# Tuning a minibinder against a RES family NAD+ phosphorylase

The target was a RES family NAD+ phosphorylase from Catalimonadaceae, possibly one domain of the full protein. Its binding site consisted of a short helix, a bit of strand and the surrounding loops.

Target sequence: MPFAYRITKSKYARDLSGTGAYLNGGRWNYPGTYMLYTASSVALATLETLAHIRKGITPKGFVLVTLYLPDREVPKLEDHLHLKEQWHKLPPYEAFTKEIGDTDIFKNHFFISVPSAVTLKDRNFLINPLHQDINSVRIVDTEPYDFDQRLL

Starting binder, 71 residues: MREEIERLIKKYGVTPADVKMLAEIAEYALQGRIPPYRDPLPKNVRAFLEGMSERFGVSALEAQDMLIDYQ

A model of the two together, with the target as the first chain:
Amino acid sequence: MPFAYRITKSKYARDLSGTGAYLNGGRWNYPGTYMLYTASSVALATLETLAHIRKGITPKGFVLVTLYLPDREVPKLEDHLHLKEQWHKLPPYEAFTKEIGDTDIFKNHFFISVPSAVTLKDRNFLINPLHQDINSVRIVDTEPYDFDQRLL
Amino acid sequence: MREEIERLIKKYGVTPADVKMLAEIAEYALQGRIPPYRDPLPKNVRAFLEGMSERFGVSALEAQDMLIDYQ
């Protein structure tokens, strides 16, 4: 079964609740929906994090959280609905992709695989923190994470 | 910091009850627990959090964390 990765501030290293997404929304959810965003690789987690860091600020206090996902088939979003060719661009990504968090596709599955808007051929995993099996997701490693200076 | 938080509270019309709710959500997040709230925050409260994030250069979770000590 695959590992999944998050880069987050150290005080939230153990937080699998998806509260950040609930507060502000994300690419795949409107505010009000709990959703845990993870990446299929450390490199993708790095790029996803850098895409949201304010320019000119050196990121500090981050950890890399490695999650173990239980062995089961992971539905691909694209197998359940058509993603428009420009779904990843601003706008109208707000209306198109944010609605996914309100769908039965997300709500009725433990986790789903979605494409990355940063690297379109790579996968992110969206985990439903309210799913009855959420305790089967385990944090298997947490380590300090420093971004390579050349990426800043 | 307190002065800047109070300025943002006034700017966005945030009530003491709103601040208490945000601090509670922050406490859940620090414990790794899912808060009991299922409806989105009121728009002005969410705008307040965005304003806090912008002013202090922090995430929404971190902005709420600051409210634990504010109250």

The binder's helices 2 and 4 met the target around K9, K11, Y12, T19 and L23, while its loop between helices 2 and 3 ran past target Y22, P31 and Y34. Every structure here, and every gain, loss or tie, was computed rather than measured.

All changes were in the binder. Each mutant was compared with its parent, the best design up to that point, and its changes were kept only if it ranked higher.

## R to Q at position 38, R to S at position 46

This mutant ranked lower. In the loop, R38 had rested against target Y34, whereas Q38 only grazed the area. On helix 3, S46 lost the contact R46 had made with target P31, and binder P40 also left that proline. Arginine's long stem can pack against rings, so the shorter replacements may have lacked reach.

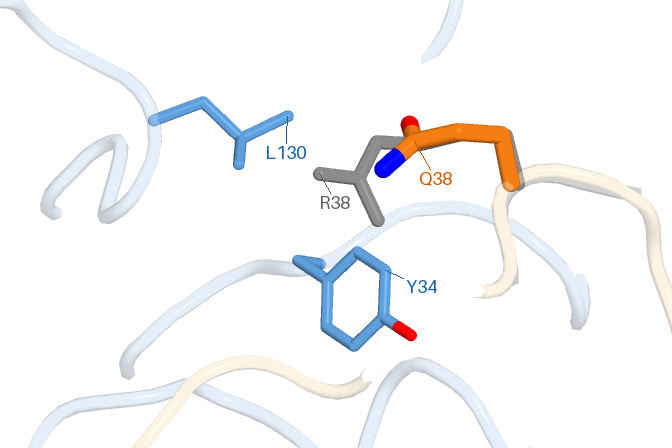
R to Q at position 38 near target Y34 and L130, with the old side chain gray, the new one orange and the target blue. Each close-up shows one of several predicted models, with close polar atoms joined by dashes; the text follows the consensus of the predictions, so the two can differ.

## A to F at position 29, L to W at position 30

These helix 2 changes were expected to hurt badly. F29 lay against target Y12 and D15 instead of T19, while W30 kept leucine's partners, target K11 and Y12. Binder L61 lost its backbone hydrogen bond to target Y12, and Q64 left target L23, suggesting that the added bulk disturbed neighboring helix 4.

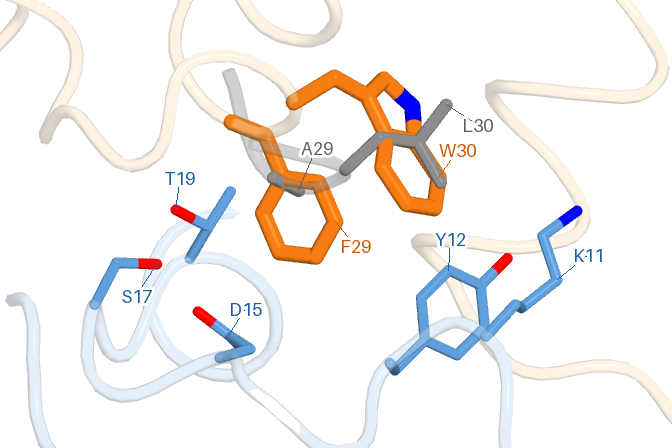
A to F at position 29 and L to W at position 30, with target K11, Y12, D15, S17 and T19.

## R to L at position 46, L to I at position 61, E to R at position 62

The combination ranked far lower. On helix 4, L61 had covered target Y12, T19, G20 and L23, but I61, which branches nearer the backbone, lost G20 and L23. R62 gave up the salt bridge to target K9 and put a positive charge near target K11. L46 only brushed the surface. Poorer fit and repulsion were both plausible causes.

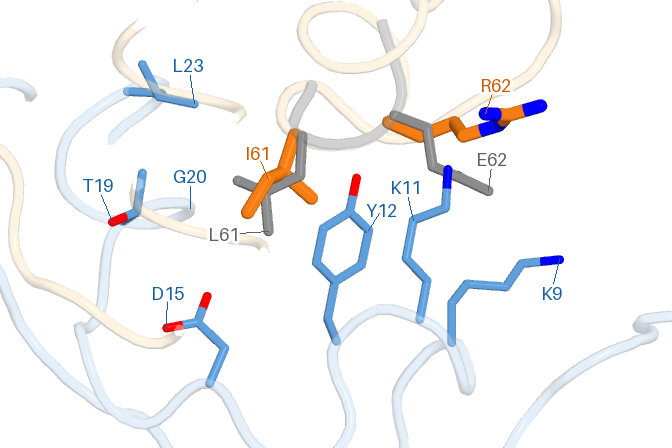
L to I at position 61 and E to R at position 62, with target K9, K11, Y12, T19, G20 and L23.

## E to R at position 54, A to W at position 60

This pair was expected to help, and the mutant became the parent. On helix 4, W60 extended alanine's contact with target L23 to N24, and binder L41 also settled against L23. On helix 3, the new R54 sat near the target's own R54, normally an unfavorable pairing. Broader packing may have outweighed that, but neither change was tested alone.

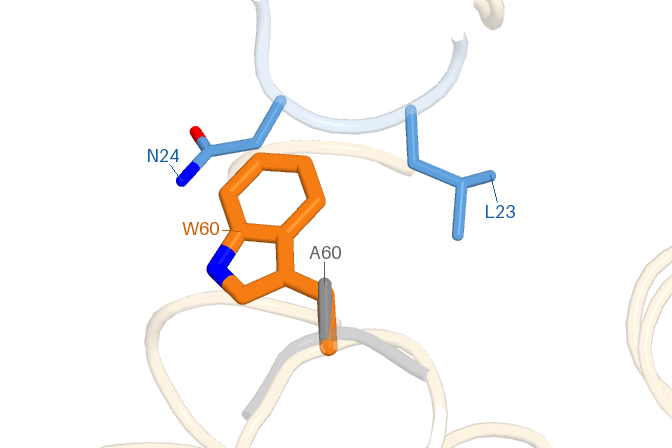
A to W at position 60, beside target L23 and N24.

## D to P at position 39, L to W at position 41, R to Q at position 54

This mutant ranked much lower, and its placement on the target was too uncertain to read contacts from. In the parent, D39 had made a backbone hydrogen bond to target Y22, and L41 had touched target L23. Proline restricts the backbone and tryptophan needs room, so either might have upset the loop. Q54's part was unknown.

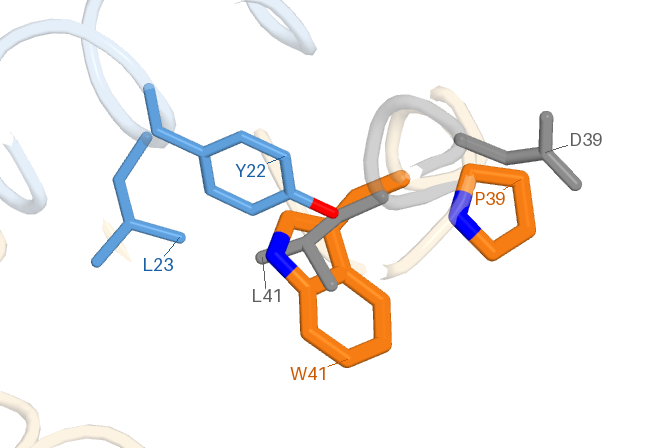
D to P at position 39 and L to W at position 41, with target Y22 and L23.

## Y to I at position 37, R to F at position 38

The two loop changes were expected to hurt considerably. I37 preserved the backbone hydrogen bond to target Y34, and F38 packed against both Y34 and target L130. Elsewhere, binder I25 and D65 gained contacts, while R46 left target P31 and Q64 left target L23. These mixed effects did not explain so large a drop.

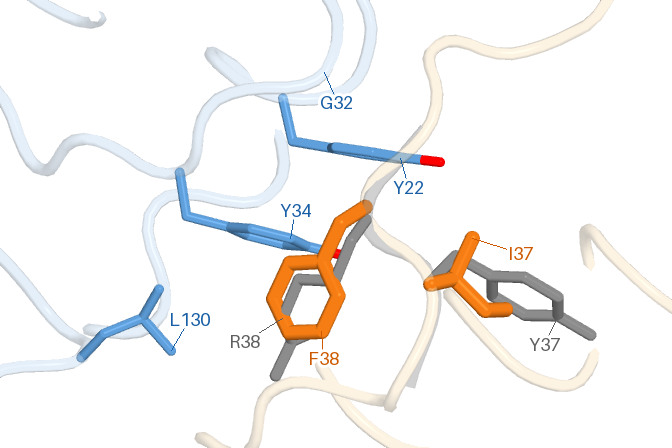
Y to I at position 37 and R to F at position 38, with target Y22, G32, Y34 and L130.

## L to P at position 41, R to L at position 46, Q to A at position 64

The mutant ranked higher and became the new parent. P41 lay against target Y22 instead of L23, L46 kept the contact with target P31, and A64 largely withdrew from target L23. Binder L49 now reached L23, W60 hydrogen-bonded to target N24, and R38 moved from target Y34 to L130. Binder P40 lost target P31, and L61 lost its backbone bond to target Y12.

Proline packs well against aromatic rings and may also have steadied the loop, though the credit belonged to the whole set. L46 had appeared in a much poorer mutant earlier, a reminder that one change cannot be judged from a combination.

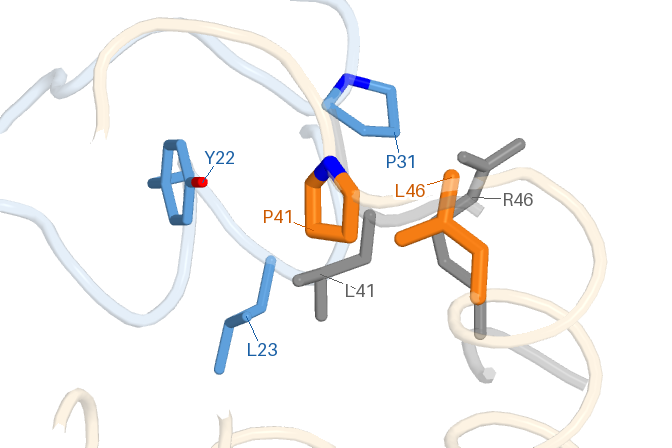
L to P at position 41 and R to L at position 46, with target Y22, L23 and P31.

## R to Y at position 38, L to Q at position 49, L to I at position 61

Together these ranked far below the parent. Y38 traded target L130 for Y34. Polar Q49 on helix 3 scarcely reached target L23, and I61 kept target Y12 but again lost L23. Uncovering that hydrophobic side chain from both helices was a likely cost.

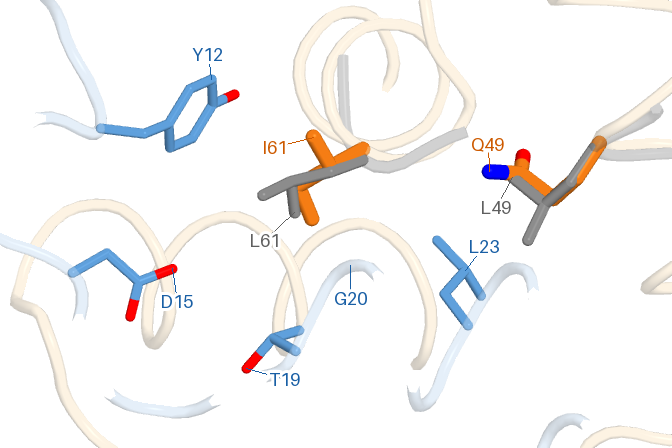
L to Q at position 49 and L to I at position 61, with target Y12, D15, T19, G20 and L23.

## A to S at position 29, P to E at position 40

A large drop in rank followed. S29 stayed on target T19 and added a hydrogen bond to target D15, but E40 mostly lost proline's packing against target G32. Binder P35 and Y37 both let go of target Y34, although R38 returned to it. Removing the proline may have loosened the loop.

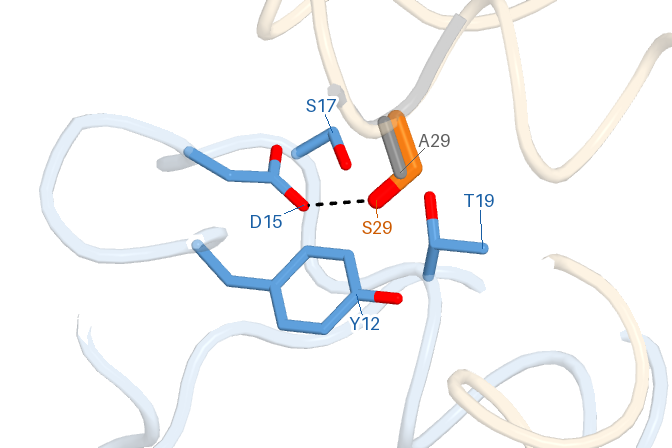
A to S at position 29, among target Y12, D15, S17 and T19.

## Y to I at position 37, P to V at position 41, A to Y at position 64

These changes were expected to hurt severely. I37 lost the backbone bond to target Y34, V41 only skimmed target Y22, and Y64 found no lasting partner. Binder P35, R38 and D39 lost their contacts too. L46 and W60 gained packing on the target helix, which apparently could not compensate for the disengaged loop.

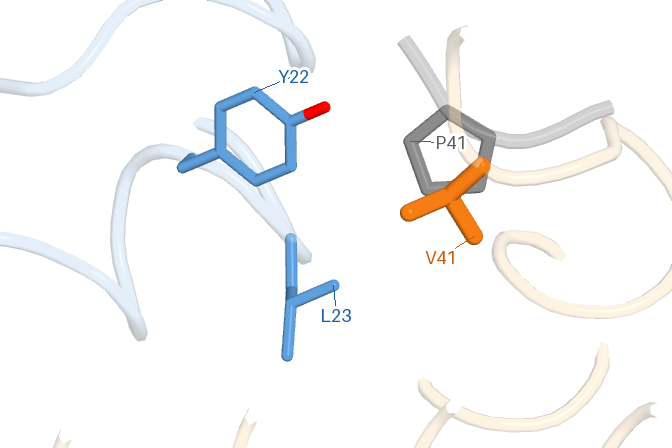
P to V at position 41, near target Y22 and L23.

## P to H at position 40, L to E at position 46

This mutant ranked lower. H40 expanded proline's contact with target G32 to Y30 and P31, and hydrogen-bonded to the P31 backbone. However, E46 largely left P31, and binder L49 came off target L23. A carboxylate is a poor partner for a proline ring, which may have outweighed the histidine's gains.

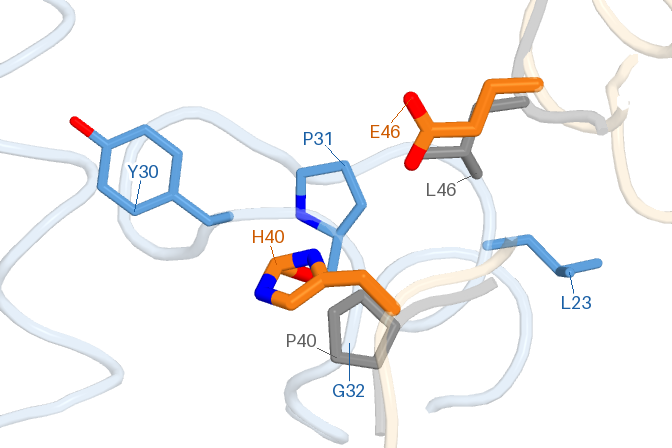
P to H at position 40 and L to E at position 46, with target L23, Y30, P31 and G32.

## R to F at position 54, E to R at position 62

The pair was expected to hurt substantially. In this parent, binder R54 made a backbone hydrogen bond to target R54, and F54 retained it. R62 lost both the salt bridge to target K9 and the packing on target Y12. That made the charge reversal the likelier cause, though it was never isolated.

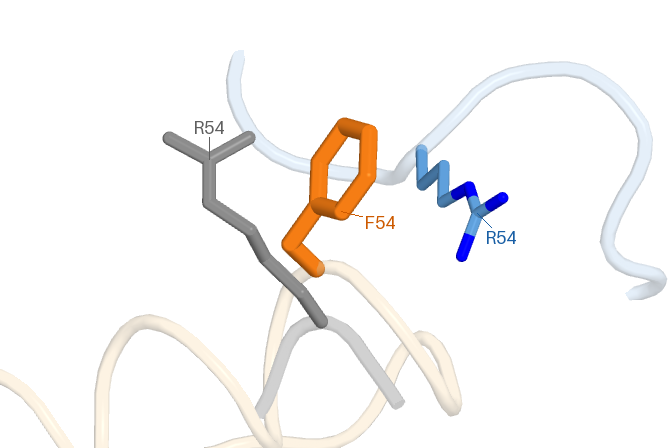
R to F at position 54, beside target R54.

## L to A at position 22, I to L at position 34

The ranking stayed about the same. On helix 2, A22 gave up only a glancing contact with target L23. In the loop, L34 kept target S17, Y34 and L130 while losing P129, and binder L49 left target L23. A similar hydrophobic side chain seemed acceptable at position 34.

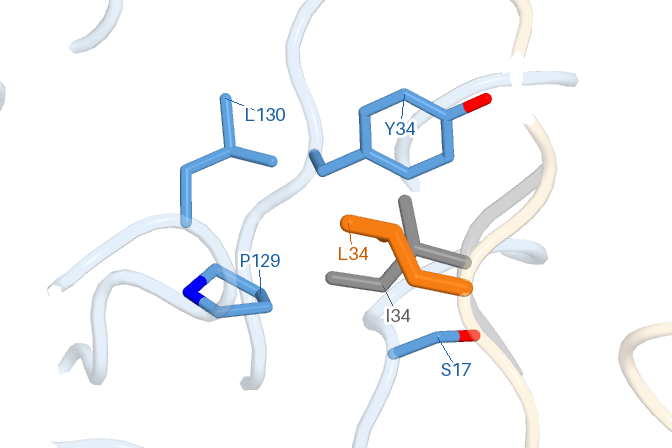
I to L at position 34, with target S17, Y34, P129 and L130.

## A to D at position 17, W to A at position 60

No real difference was expected from this pair. Position 17, on helix 2, stayed clear of the target with either residue. A60 lost the hydrogen bond to target N24 but still packed on N24 and L23. Tryptophan therefore looked dispensable in this parent, despite having arrived in an improved mutant.

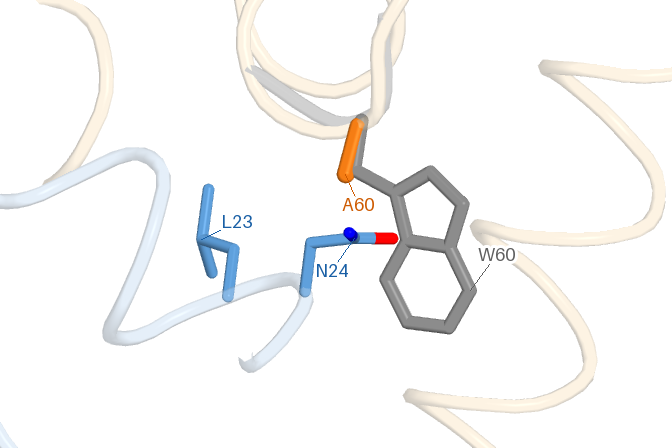
W to A at position 60, beside target L23 and N24.

## R to Y at position 33, P to A at position 41, L to Q at position 49

This set ranked far lower. Loop position 33 only grazed target S17 before and after. A41 lost target Y22, and Q49 again fell back from target L23. Binder P40 picked up target P31, but that probably did not repay the weaker cover on the target helix.

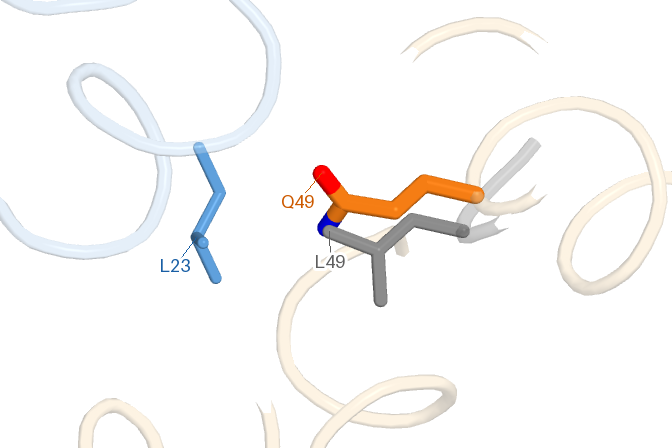
L to Q at position 49, near target L23.

## I to P at position 25, R to T at position 38

These were expected to hurt a great deal. P25 touched target Y22 instead of L23, and T38 no longer reached target L130. Binder I34 shifted from target Y34 and L130 to I134, and D65 lost its hydrogen bond to target Y12. Proline inside helix 2 could have distorted the helix and displaced the following loop.

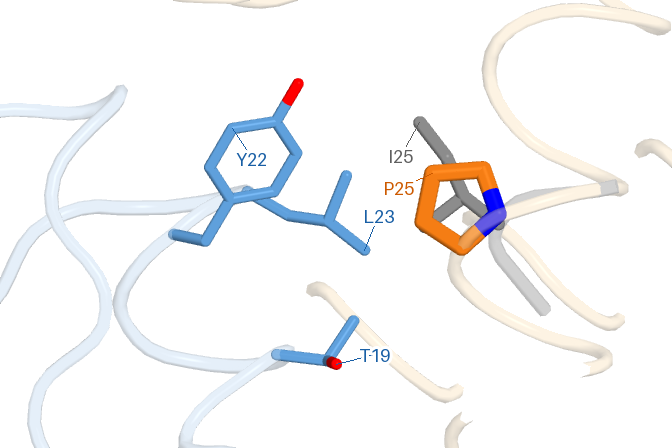
I to P at position 25, with target T19, Y22 and L23.

## I to V at position 25, P to S at position 40

The mutant ranked below its parent. V25 still packed on target L23, while S40 exchanged packing on target G32 for a hydrogen bond to the target P31 backbone. A smaller hydrophobic side chain or a more flexible loop could have accounted for the loss.

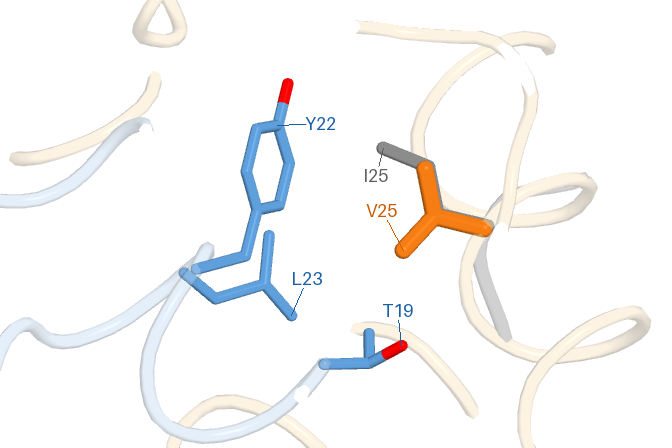
I to V at position 25, with target T19, Y22 and L23.

## W to S at position 60, D to E at position 65

This pair was expected to be roughly neutral. S60 lost tryptophan's packing but still hydrogen-bonded to target N24. On helix 4, E65 preserved the salt bridge to target K11 and the hydrogen bond to target Y12, and added packing on K11. Either acid appeared to suit that spot.

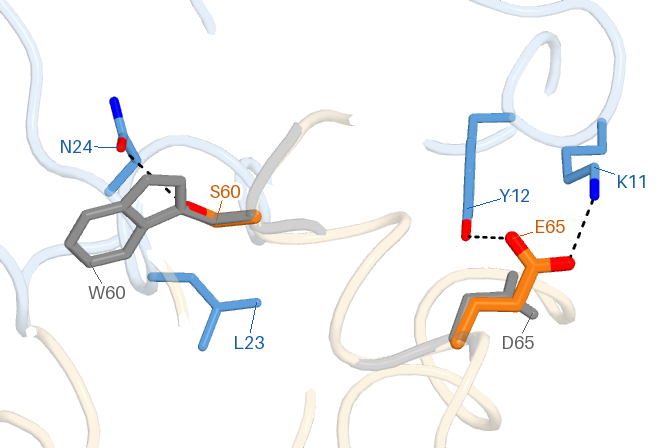
W to S at position 60 and D to E at position 65, with target K11, Y12, L23 and N24.

## D to E at position 39, D to N at position 65

The mutant ranked about level with the parent. E39 kept the bond to target Y22, as might be expected for a backbone interaction. Neutral N65 barely engaged target K11 or Y12, and binder E62 lost its salt bridge to target K9. The tie suggested that these salt bridges mattered less than avoiding a positive charge nearby.

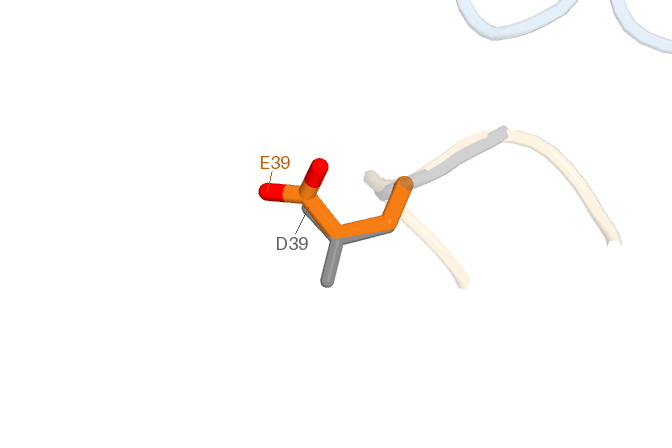
D to E at position 39 of the binder.

## The resulting design

The best design carried L to P at position 41, R to L at position 46, E to R at position 54, A to W at position 60 and Q to A at position 64. It ranked far above the start, with a confidently predicted interface.

Final sequence: MREEIERLIKKYGVTPADVKMLAEIAEYALQGRIPPYRDPPPKNVLAFLEGMSRRFGVSWLEAADMLIDYQ

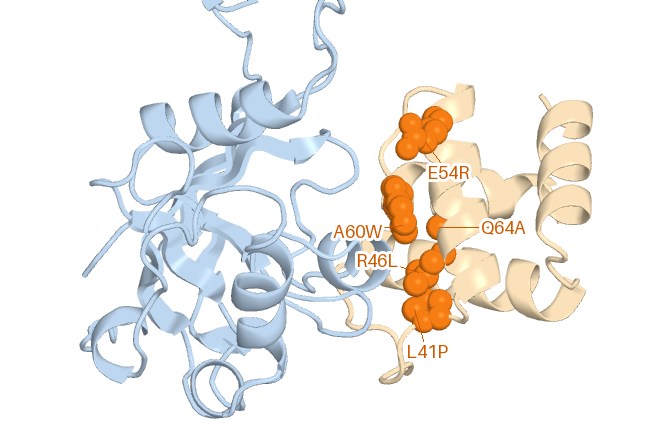
The final complex, with the target pale blue, the binder pale orange and the changed side chains as orange spheres.

## What this target wants from a binder

The predictions favored hydrophobic cover for target L23, supplied by binder I25, L49 and L61, with compact A29 against target T19 and L30 against target K11 and Y12. In the loop they favored I or L at position 34 against target Y34 and L130, backbone hydrogen bonds from positions 37 and 39, and R38 reaching target L130. Prolines at 40 and 41 met target G32 and Y22, with L46 beside target P31.

Near target K9 and K11, the predictions favored E at binder position 62 and tolerated D, E or N at 65. Position 60 accepted W, A or S.

Since changes always came in groups, the warnings are inferences. The predictions disfavored mutants with R at 62, I at 37 or 61, Q at 49, aromatic bulk at 29 and 30, proline at 25 or 39, or replacements for R38 and the prolines at 40 and 41. Extra contacts alone were a poor guide, especially when the loop or the packing around target L23 gave way.